# Nanobody variants against a Chromobacterium zinc protease

An arginine projecting from a helix marked this site on membrane-associated Zn-dependent protease 1 from Chromobacterium. Acidic and hydrophobic residues shared its helix, and nearby strands offered backbone groups for hydrogen bonding. All structures and binding effects described here came from computational prediction, and none was measured in a laboratory.

Target sequence: MAEAKPHLLFHMGVGANGQFAVKGTIQNQGDRPVDHGYVVVSMRDKGCRSIGDQLQTFGNVMPGQKLPFEVPVDGKLFSYRLSAFKAFDDMGYELPATDDTLKIIQAREKEDRAVCRKERGRTSE

Starting nanobody: QLQLVESGGGLVQAGGSLRLSCTASGRTYDMGWFRQGPGKEREFVARILVSSGSTYYADSVKGRFTISRDNAKNTLYLQMNSLKSEDTAVYYCAASSEYSGNPPLFVDSWGKGTRVTVSS

Predicted structure:
């Protein structure tokens, strides 16, 4: 069956020259175009408290294409979650999107939560 | 300023093995390997969490490559077995100089790379 298959392959935090961003890669693993979409980066402080969201749109992703994206962030990037990955066809209908990064994120979730609790305990003194 | 120095690259026959090393000049948190083939984007290979030792691999290398770290030497390793021509690339060591809690990896330091060529 002909269909678009948007996949979020990977994302990471990057810092250089005091500028921070989230970079990643989307791939259309189907045989129909992805017309457009967006990602949302939810930024967090050292105690993992939400401090804002940044939405970044992306355009057409042709069948097989790997599309790099970048979400610039203001200030130092301490922690983040990619809280949305949405894709749409040219009629505006939402496409089923797959986040291929869930296992890598889950594999570190316990350690990350422990750091958050430690930072919150330190600042509550 | 954190410096990362890779070594161990070279020319190897398909099916062969190489071990890459990366020594850091100072304290690191999470570390990983990326690679860039001719005319391609830099891609994720593997990462290791410093505190837990937890590893994660790209599907293209799973079962063939092993990431490890020697804490005492502040050195990251990549054991590459069953090498294929598509593994030909410049391999980059990547690290975070401070904890960021950024899944799946935060990178603020890169090595200059070490070249791996796999001949058929």
């Amino acid at each position: 069956m002909a269909e678009a298959k948007p996949h979020l392959l990977f994302h990471m935090g990057v810092g250089a020259n005091g500028q921070f961003a989230v970079k990643g890669t989307i791939q259309n693993q189907g045989d129909r175009p992805v017309d457009h979409g967006y990602v949302v980066v939810s930024m967090r402080d050292k105690g993992c408290r939400s401090i804002g969201d940044q939405l970044q749109t992306f355009g057409n992703v042709m069948p097989g294409q790997k599309l790099p994206f970048e979400v610039p962030v203001d200030g130092k990037l301490f922690s983040y979650r990619l809280s949305a990955f949405k894709a749409f066809d040219d009629m505006g209908y939402e496409l089923p999107a797959t986040d291929d990064t869930l296992k890598i994120i889950q594999a570190r979730e316990k350690e990350d939560r422990a750091v958050c609790r430690k930072e919150r305990g330190r600042t509550s003194e | 300023q954190l410096q990362l120095v890779e070594s161990g690259g070279g020319l190897v026959q398909a099916g062969g093995s190489l071990r890459l090393s990366c020594t850091a000049s100072g304290r690191t948190y999470d570390m990983g390997w990326f690679r860039q083939g001719p005319g391609k984007e830099r891609e994720f290979v593997a990462r290791i969490l410093v505190s837990s030792g937890s590893t994660y691999y790209a599907d293209s290398v799973k079962g063939r490559f092993t990431i490890s770290r020697d804490n005492a030497k502040n050195t990251l390793y990549l054991q590459m077995n069953s090498l294929k021509s598509e593994d030909t690339a410049v391999y980059y060591c990547a690290a975070s100089s401070e904890y960021s809690g950024n899944p799946p990896l935060f990178v603020d330091s890169w090595g200059k790379g070490t070249r791996v060529t796999v001949s058929s």

Numbering ran sequentially along each chain, without an antibody scheme. At the start, the target's arginine, R108, formed a salt bridge with binder D30. The nanobody's long third loop contacted the helix and the target strand around Y80, and paired its backbone with target G13 and G15.

## The long loop between helix and strands

The first variant, G to P at position 101, was predicted to bind better than the start and became the running best. The glycine had offered only a backbone hydrogen bond to target S79. Proline kept it and nestled against target C48, S79, D112 and C116. Its ring probably filled empty space and stiffened the loop, outweighing hydrogen bonds lost elsewhere, such as that from binder S52 to target E111.

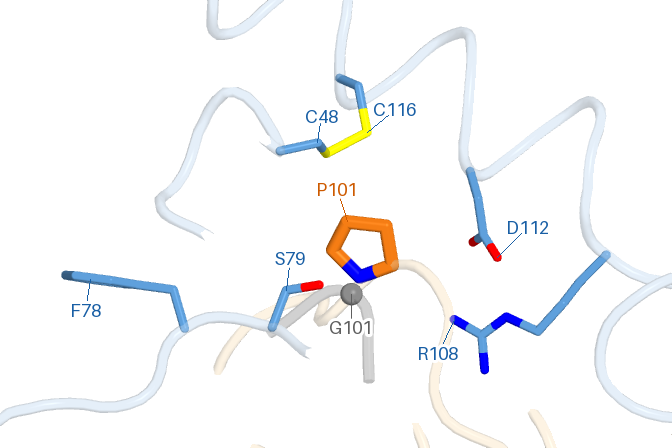
G to P at position 101, with the old residue gray, the new one orange, and target residues including C48, S79, D112 and C116 blue. These views use one predicted model apiece and draw its polar contacts as dashes; the description keeps to bonds found in a majority of the models.

Combining L to K at position 49, E to P at 98, N to L at 102 and V to P at 107 was predicted to impair binding severely. No reliable pose emerged, and the running best stood. Binder N102 had rested against target R81, while binder V107 had paired its backbone with target G13 and G15. Proline lacks an amide hydrogen and may have broken that pairing, although no substitution was isolated.

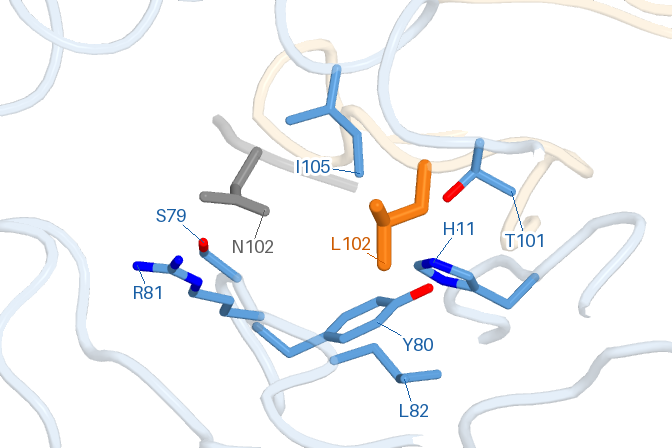
N to L at position 102, laid onto the earlier design's pose near target S79, Y80 and R81.

A variant with D to E at position 30, Y to F at 99, P to N at 103 and F to G at 106 was expected to reduce affinity greatly. It could not be placed with confidence and was dropped. Binder F106 had lain against target G13, F20 and L77, hydrophobic packing that glycine could hardly supply. Phenylalanine at binder position 99 also lacked the hydroxyl available for bonding to target R108 and D112.

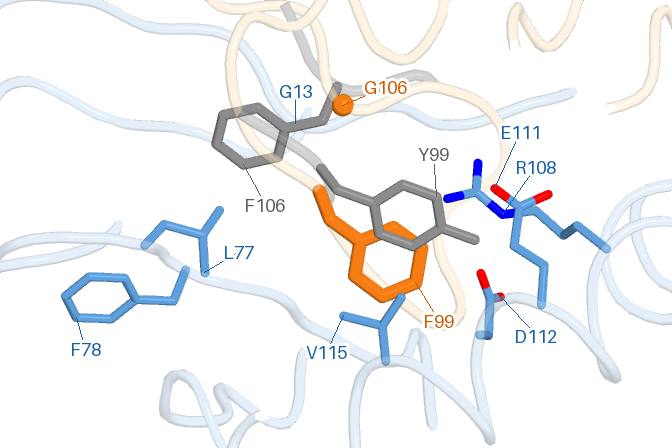
Y to F at position 99 and F to G at 106, with target G13, L77, R108 and D112.

With Y to F at position 99, S to D at 100 and P to S at 104, the nanobody was predicted to bind far worse, and the variant was set aside. Its pose was too uncertain to interpret. Binder P104 had fitted among target F10, H11, T101 and I105, where a polar, more flexible serine was plausibly a poor match. Binder S100 had hydrogen-bonded to the backbone of target F78, a role aspartate may have been unable to fill.

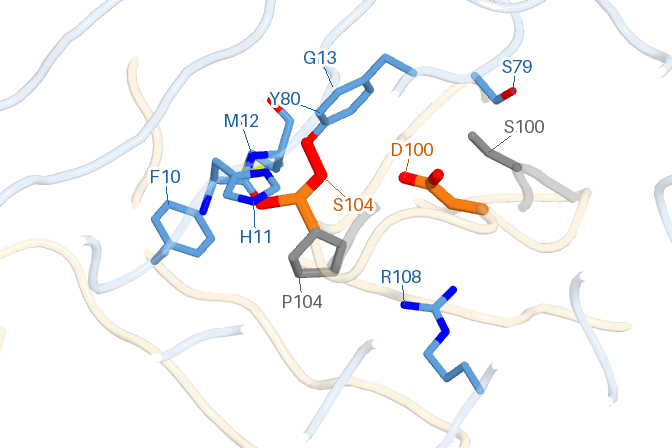
P to S at position 104 and S to D at 100, with target F10, H11, S79 and R108.

Y to F at position 99, P to A at 103 and D to M at 108 left predicted binding about the same and were not retained. Binder F99 lost the tyrosine's hydrogen bonds but still touched target V115. Binder A103 preserved the packing against target Y80 and added a backbone bond to R108, while binder M108 remained peripheral. Unless its companions compensated, losing the tyrosine hydroxyl was probably not the main cause of the two preceding results.

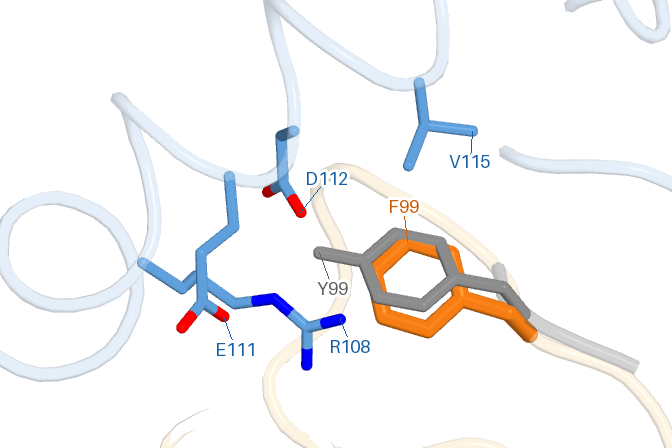
Y to F at position 99, with target R108, E111, D112 and V115.

## The loop's base and the surroundings of target R108

S to N at position 109 made no appreciable difference to the modelled interface, so the running best stayed. Neither residue held a consistent contact with the target, which fitted that indifference.

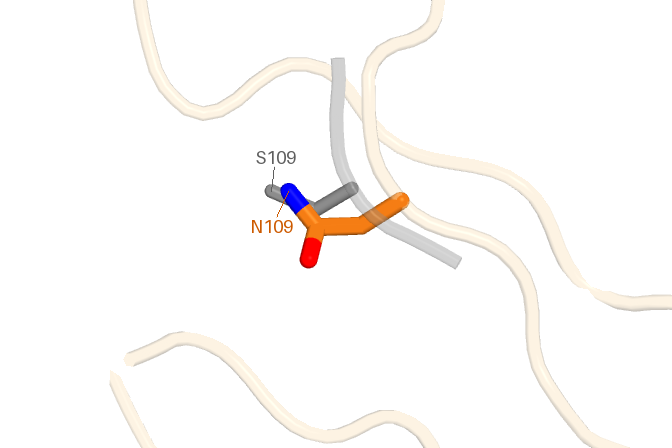
S to N at position 109, with no target residue near enough to draw.

The modelled interface deteriorated with D to N at position 30, L to I at 49 and S to T at 109, and these were discarded. Binder N30 lost the salt bridge to target R108, whereas binder I49 and T109 only grazed the target. Removing the negative charge opposite the arginine was the likeliest cause, though it was not tested alone.

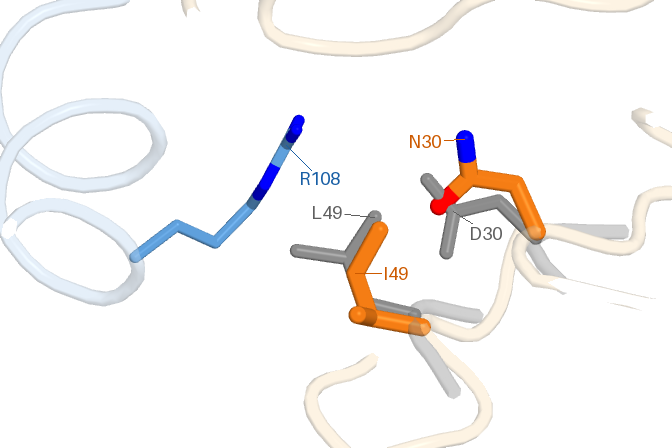
L to I at position 49 and D to N at 30, with target R108.

R to S at position 47, S to G at 100 and S to N at 109 were together predicted to stabilize the complex, giving a new running best. Binder R47 had only brushed target I104, and serine made no lasting contact. Binder G100 gave up the hydrogen bonds to target F78 and R108. The gains lay elsewhere: binder E43 formed a salt bridge with target K66, binder E41 met target P68, and binder S52 regained target E111. The nanobody may have settled differently against the site.

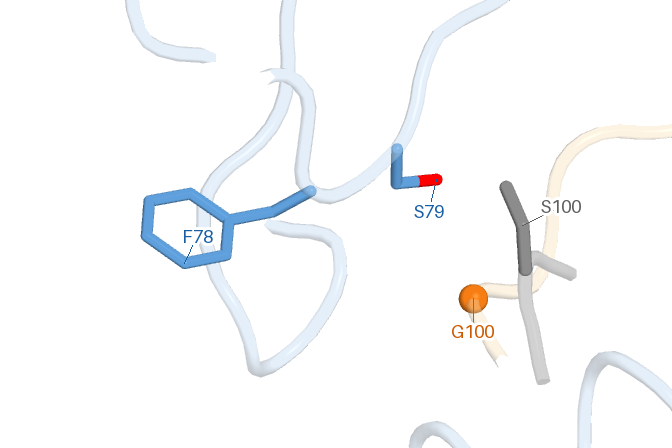
S to G at position 100, with target F78 and S79.

## The helix face and the Y80 strand

S to E at position 52, N to W at 102 and P to Y at 103 were expected to reduce affinity sharply and were not kept. Binder E52 lost the hydrogen bond to target E111, plausibly through repulsion between acids. Binder W102 still touched target Y80 but lacked asparagine's bonds to the F78 and Y80 backbone. Binder Y103 exchanged proline's packing against target R81, I105, R108 and D112 for contact with Y80.

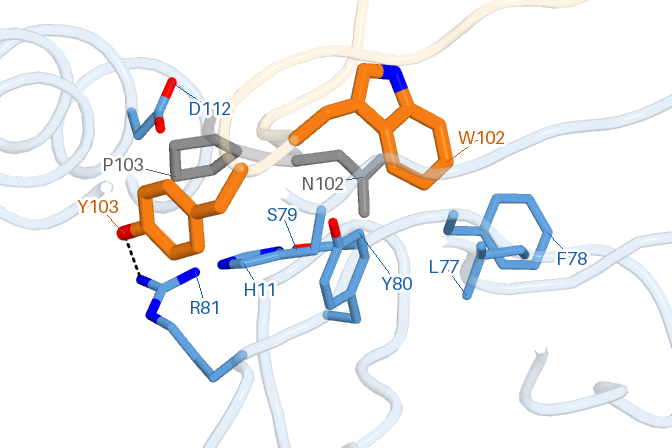
N to W at position 102 and P to Y at 103, with target F78, Y80, R81 and D112.

The variant carrying L to W at position 49, S to P at 54, Y to H at 56 and D to I at 108 was predicted to bind much worse and went no further. Local contacts explained little: binder W49 retained target R108 and E111, binder P54 gained packing on the helix, and binder H56 kept target I104. The lost salt bridge between binder E43 and target K66 suggested a wider shift.

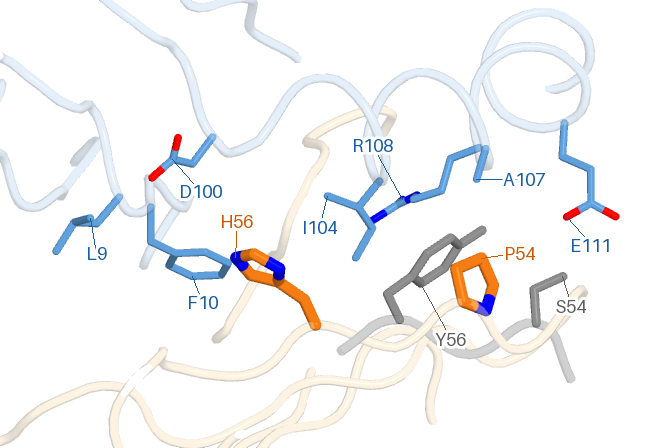
Y to H at position 56 and S to P at 54, with target F10, I104, A107 and E111.

L to I at position 49, S to A at 52, Y to I at 56 and P to Y at 103 were predicted to destabilize the complex markedly, leaving the running best in place. Binder A52 lost the hydrogen bond to target E111, and the isoleucines covered less of the helix. Binder N102 also lost its bond to the target Y80 backbone, perhaps displaced by the bulky tyrosine beside it.

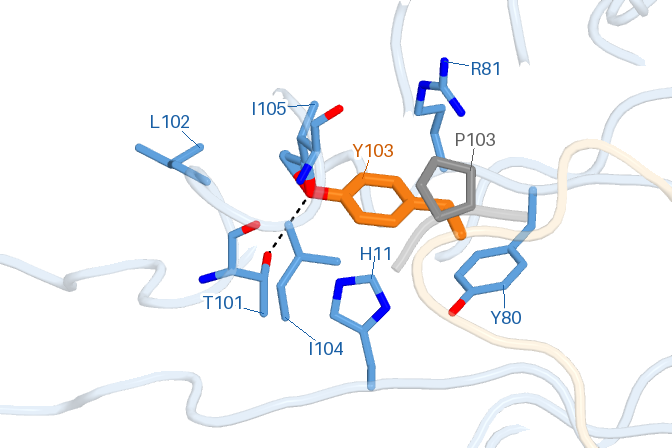
P to Y at position 103, with target Y80, R81 and I105.

On its own, S to R at position 47 was predicted to impair binding greatly, so serine stayed. Where serine had made no stable contact, the restored arginine brought positive charge close to target R108. Binder E43 lost target K66, and binder N102 lost contacts with target S79 and Y80. This reversal suggested that relief from repulsion had contributed to the earlier gain when binder R47 was removed.

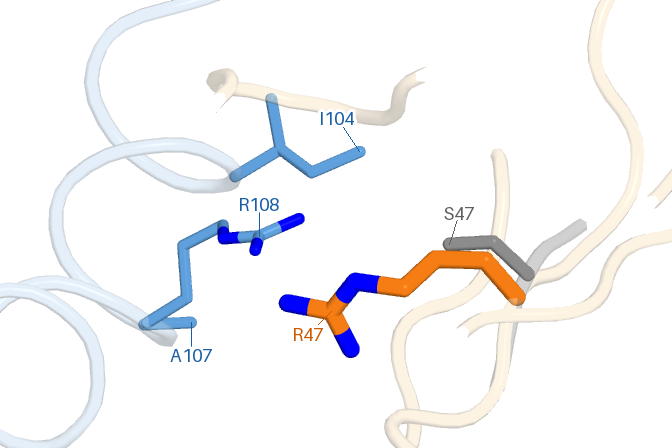
S to R at position 47, with target I104, A107 and R108.

D to K at position 30, S to F at 52, Y to F at 99 and P to S at 101 were expected to reduce affinity steeply. The variant had no dependable pose and was dropped. Lysine reversed the charge that had paired with target R108, binder F52 lacked a hydroxyl for target E111, and serine removed the ring seated against target C48 and C116. Any of these could have contributed.

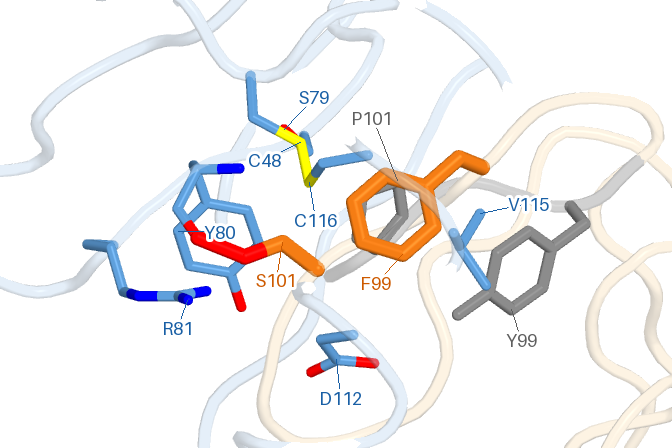
P to S at position 101 and Y to F at 99, with target C48, D112, V115 and C116.

## The F10 strand and the neighboring helix

The modelled interface improved with D to E at position 30, P to A at 103, L to M at 105 and D to A at 108, and all were carried forward. Binder E30 preserved the salt bridge to target R108, while binder A103 traded proline's broader packing for contact with target Y80 and a backbone bond to R108. Binder M105 kept the backbone pairing with target G13 and reached F10, whose ring suited a flexible hydrophobic chain. Binder A108 only skimmed the target, and binder D59 gained a salt bridge to target K103. No single substitution could be credited.

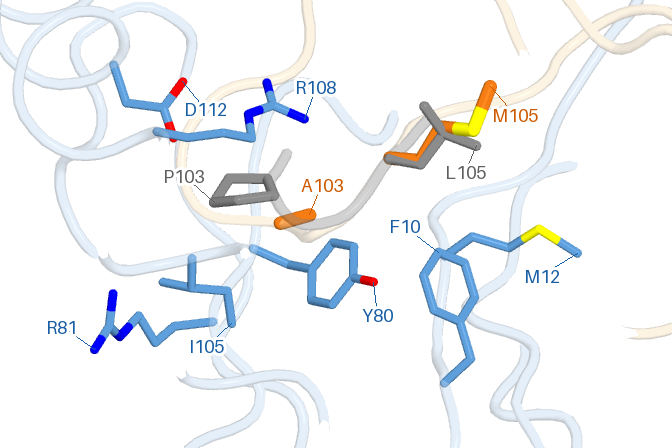
P to A at position 103 and L to M at 105, with target F10, M12, Y80 and R108.

L to E at position 49, S to Y at 52, P to T at 104 and A to L at 108 gave a variant predicted to bind far worse, and it was not adopted. Binder E49 replaced packing on the helix with a like charge beside target E111, and binder Y52 lost the hydrogen bond to that residue. Binder T104 merely brushed target H11, giving up proline's seat against F10, T101 and I105.

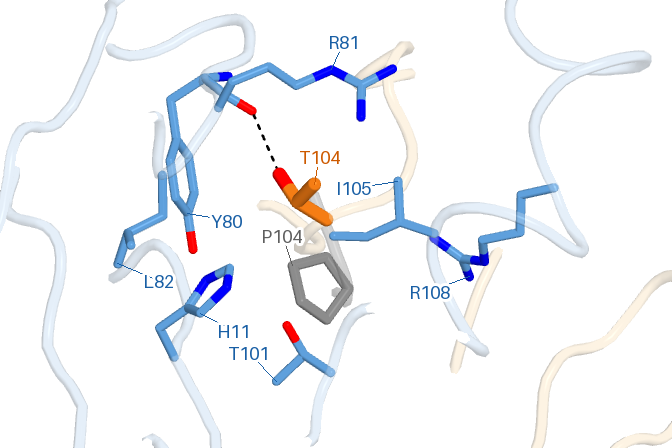
P to T at position 104, with target H11, T101, I105 and R108.

## The whole interface

The best design overall was predicted to bind far better than the start. It differed by E30, S47, G100, P101, A103, M105, A108 and N109.

Final nanobody: QLQLVESGGGLVQAGGSLRLSCTASGRTYEMGWFRQGPGKEREFVASILVSSGSTYYADSVKGRFTISRDNAKNTLYLQMNSLKSEDTAVYYCAASSEYGPNAPMFVANWGKGTRVTVSS

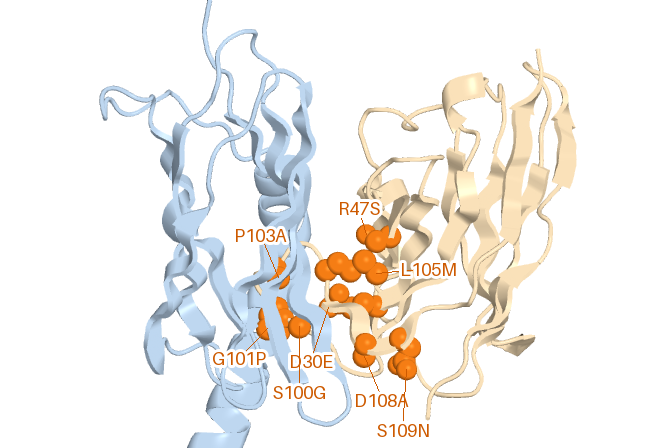
The final complex, with the target pale blue, the binder pale orange and side chains that differ from the start as orange spheres.

The predictions favored compact residues in the binder's long loop: proline at 101 against target C48 and C116, proline at 104 against target F10 and I105, and alanine or proline at 103. The preferred loop also kept a hydrogen-bonding asparagine at 102, an aromatic ring at 106, and hydrophobic residues at 105 and 107 whose backbones paired with target G13. Facing the helix, the favored binder had an acid at 30 for target R108, a small neutral residue at 47, leucine at 49, serine at 52 for target E111, and tyrosine at 56 against target I104.

The predictions most clearly disfavored arginine at binder position 47, near target R108. On the weaker evidence of combined substitutions, they also argued against losing the binder's acid at 30, placing acids near target E111, adding bulky aromatics at binder positions 102 or 103, and replacing binder P104.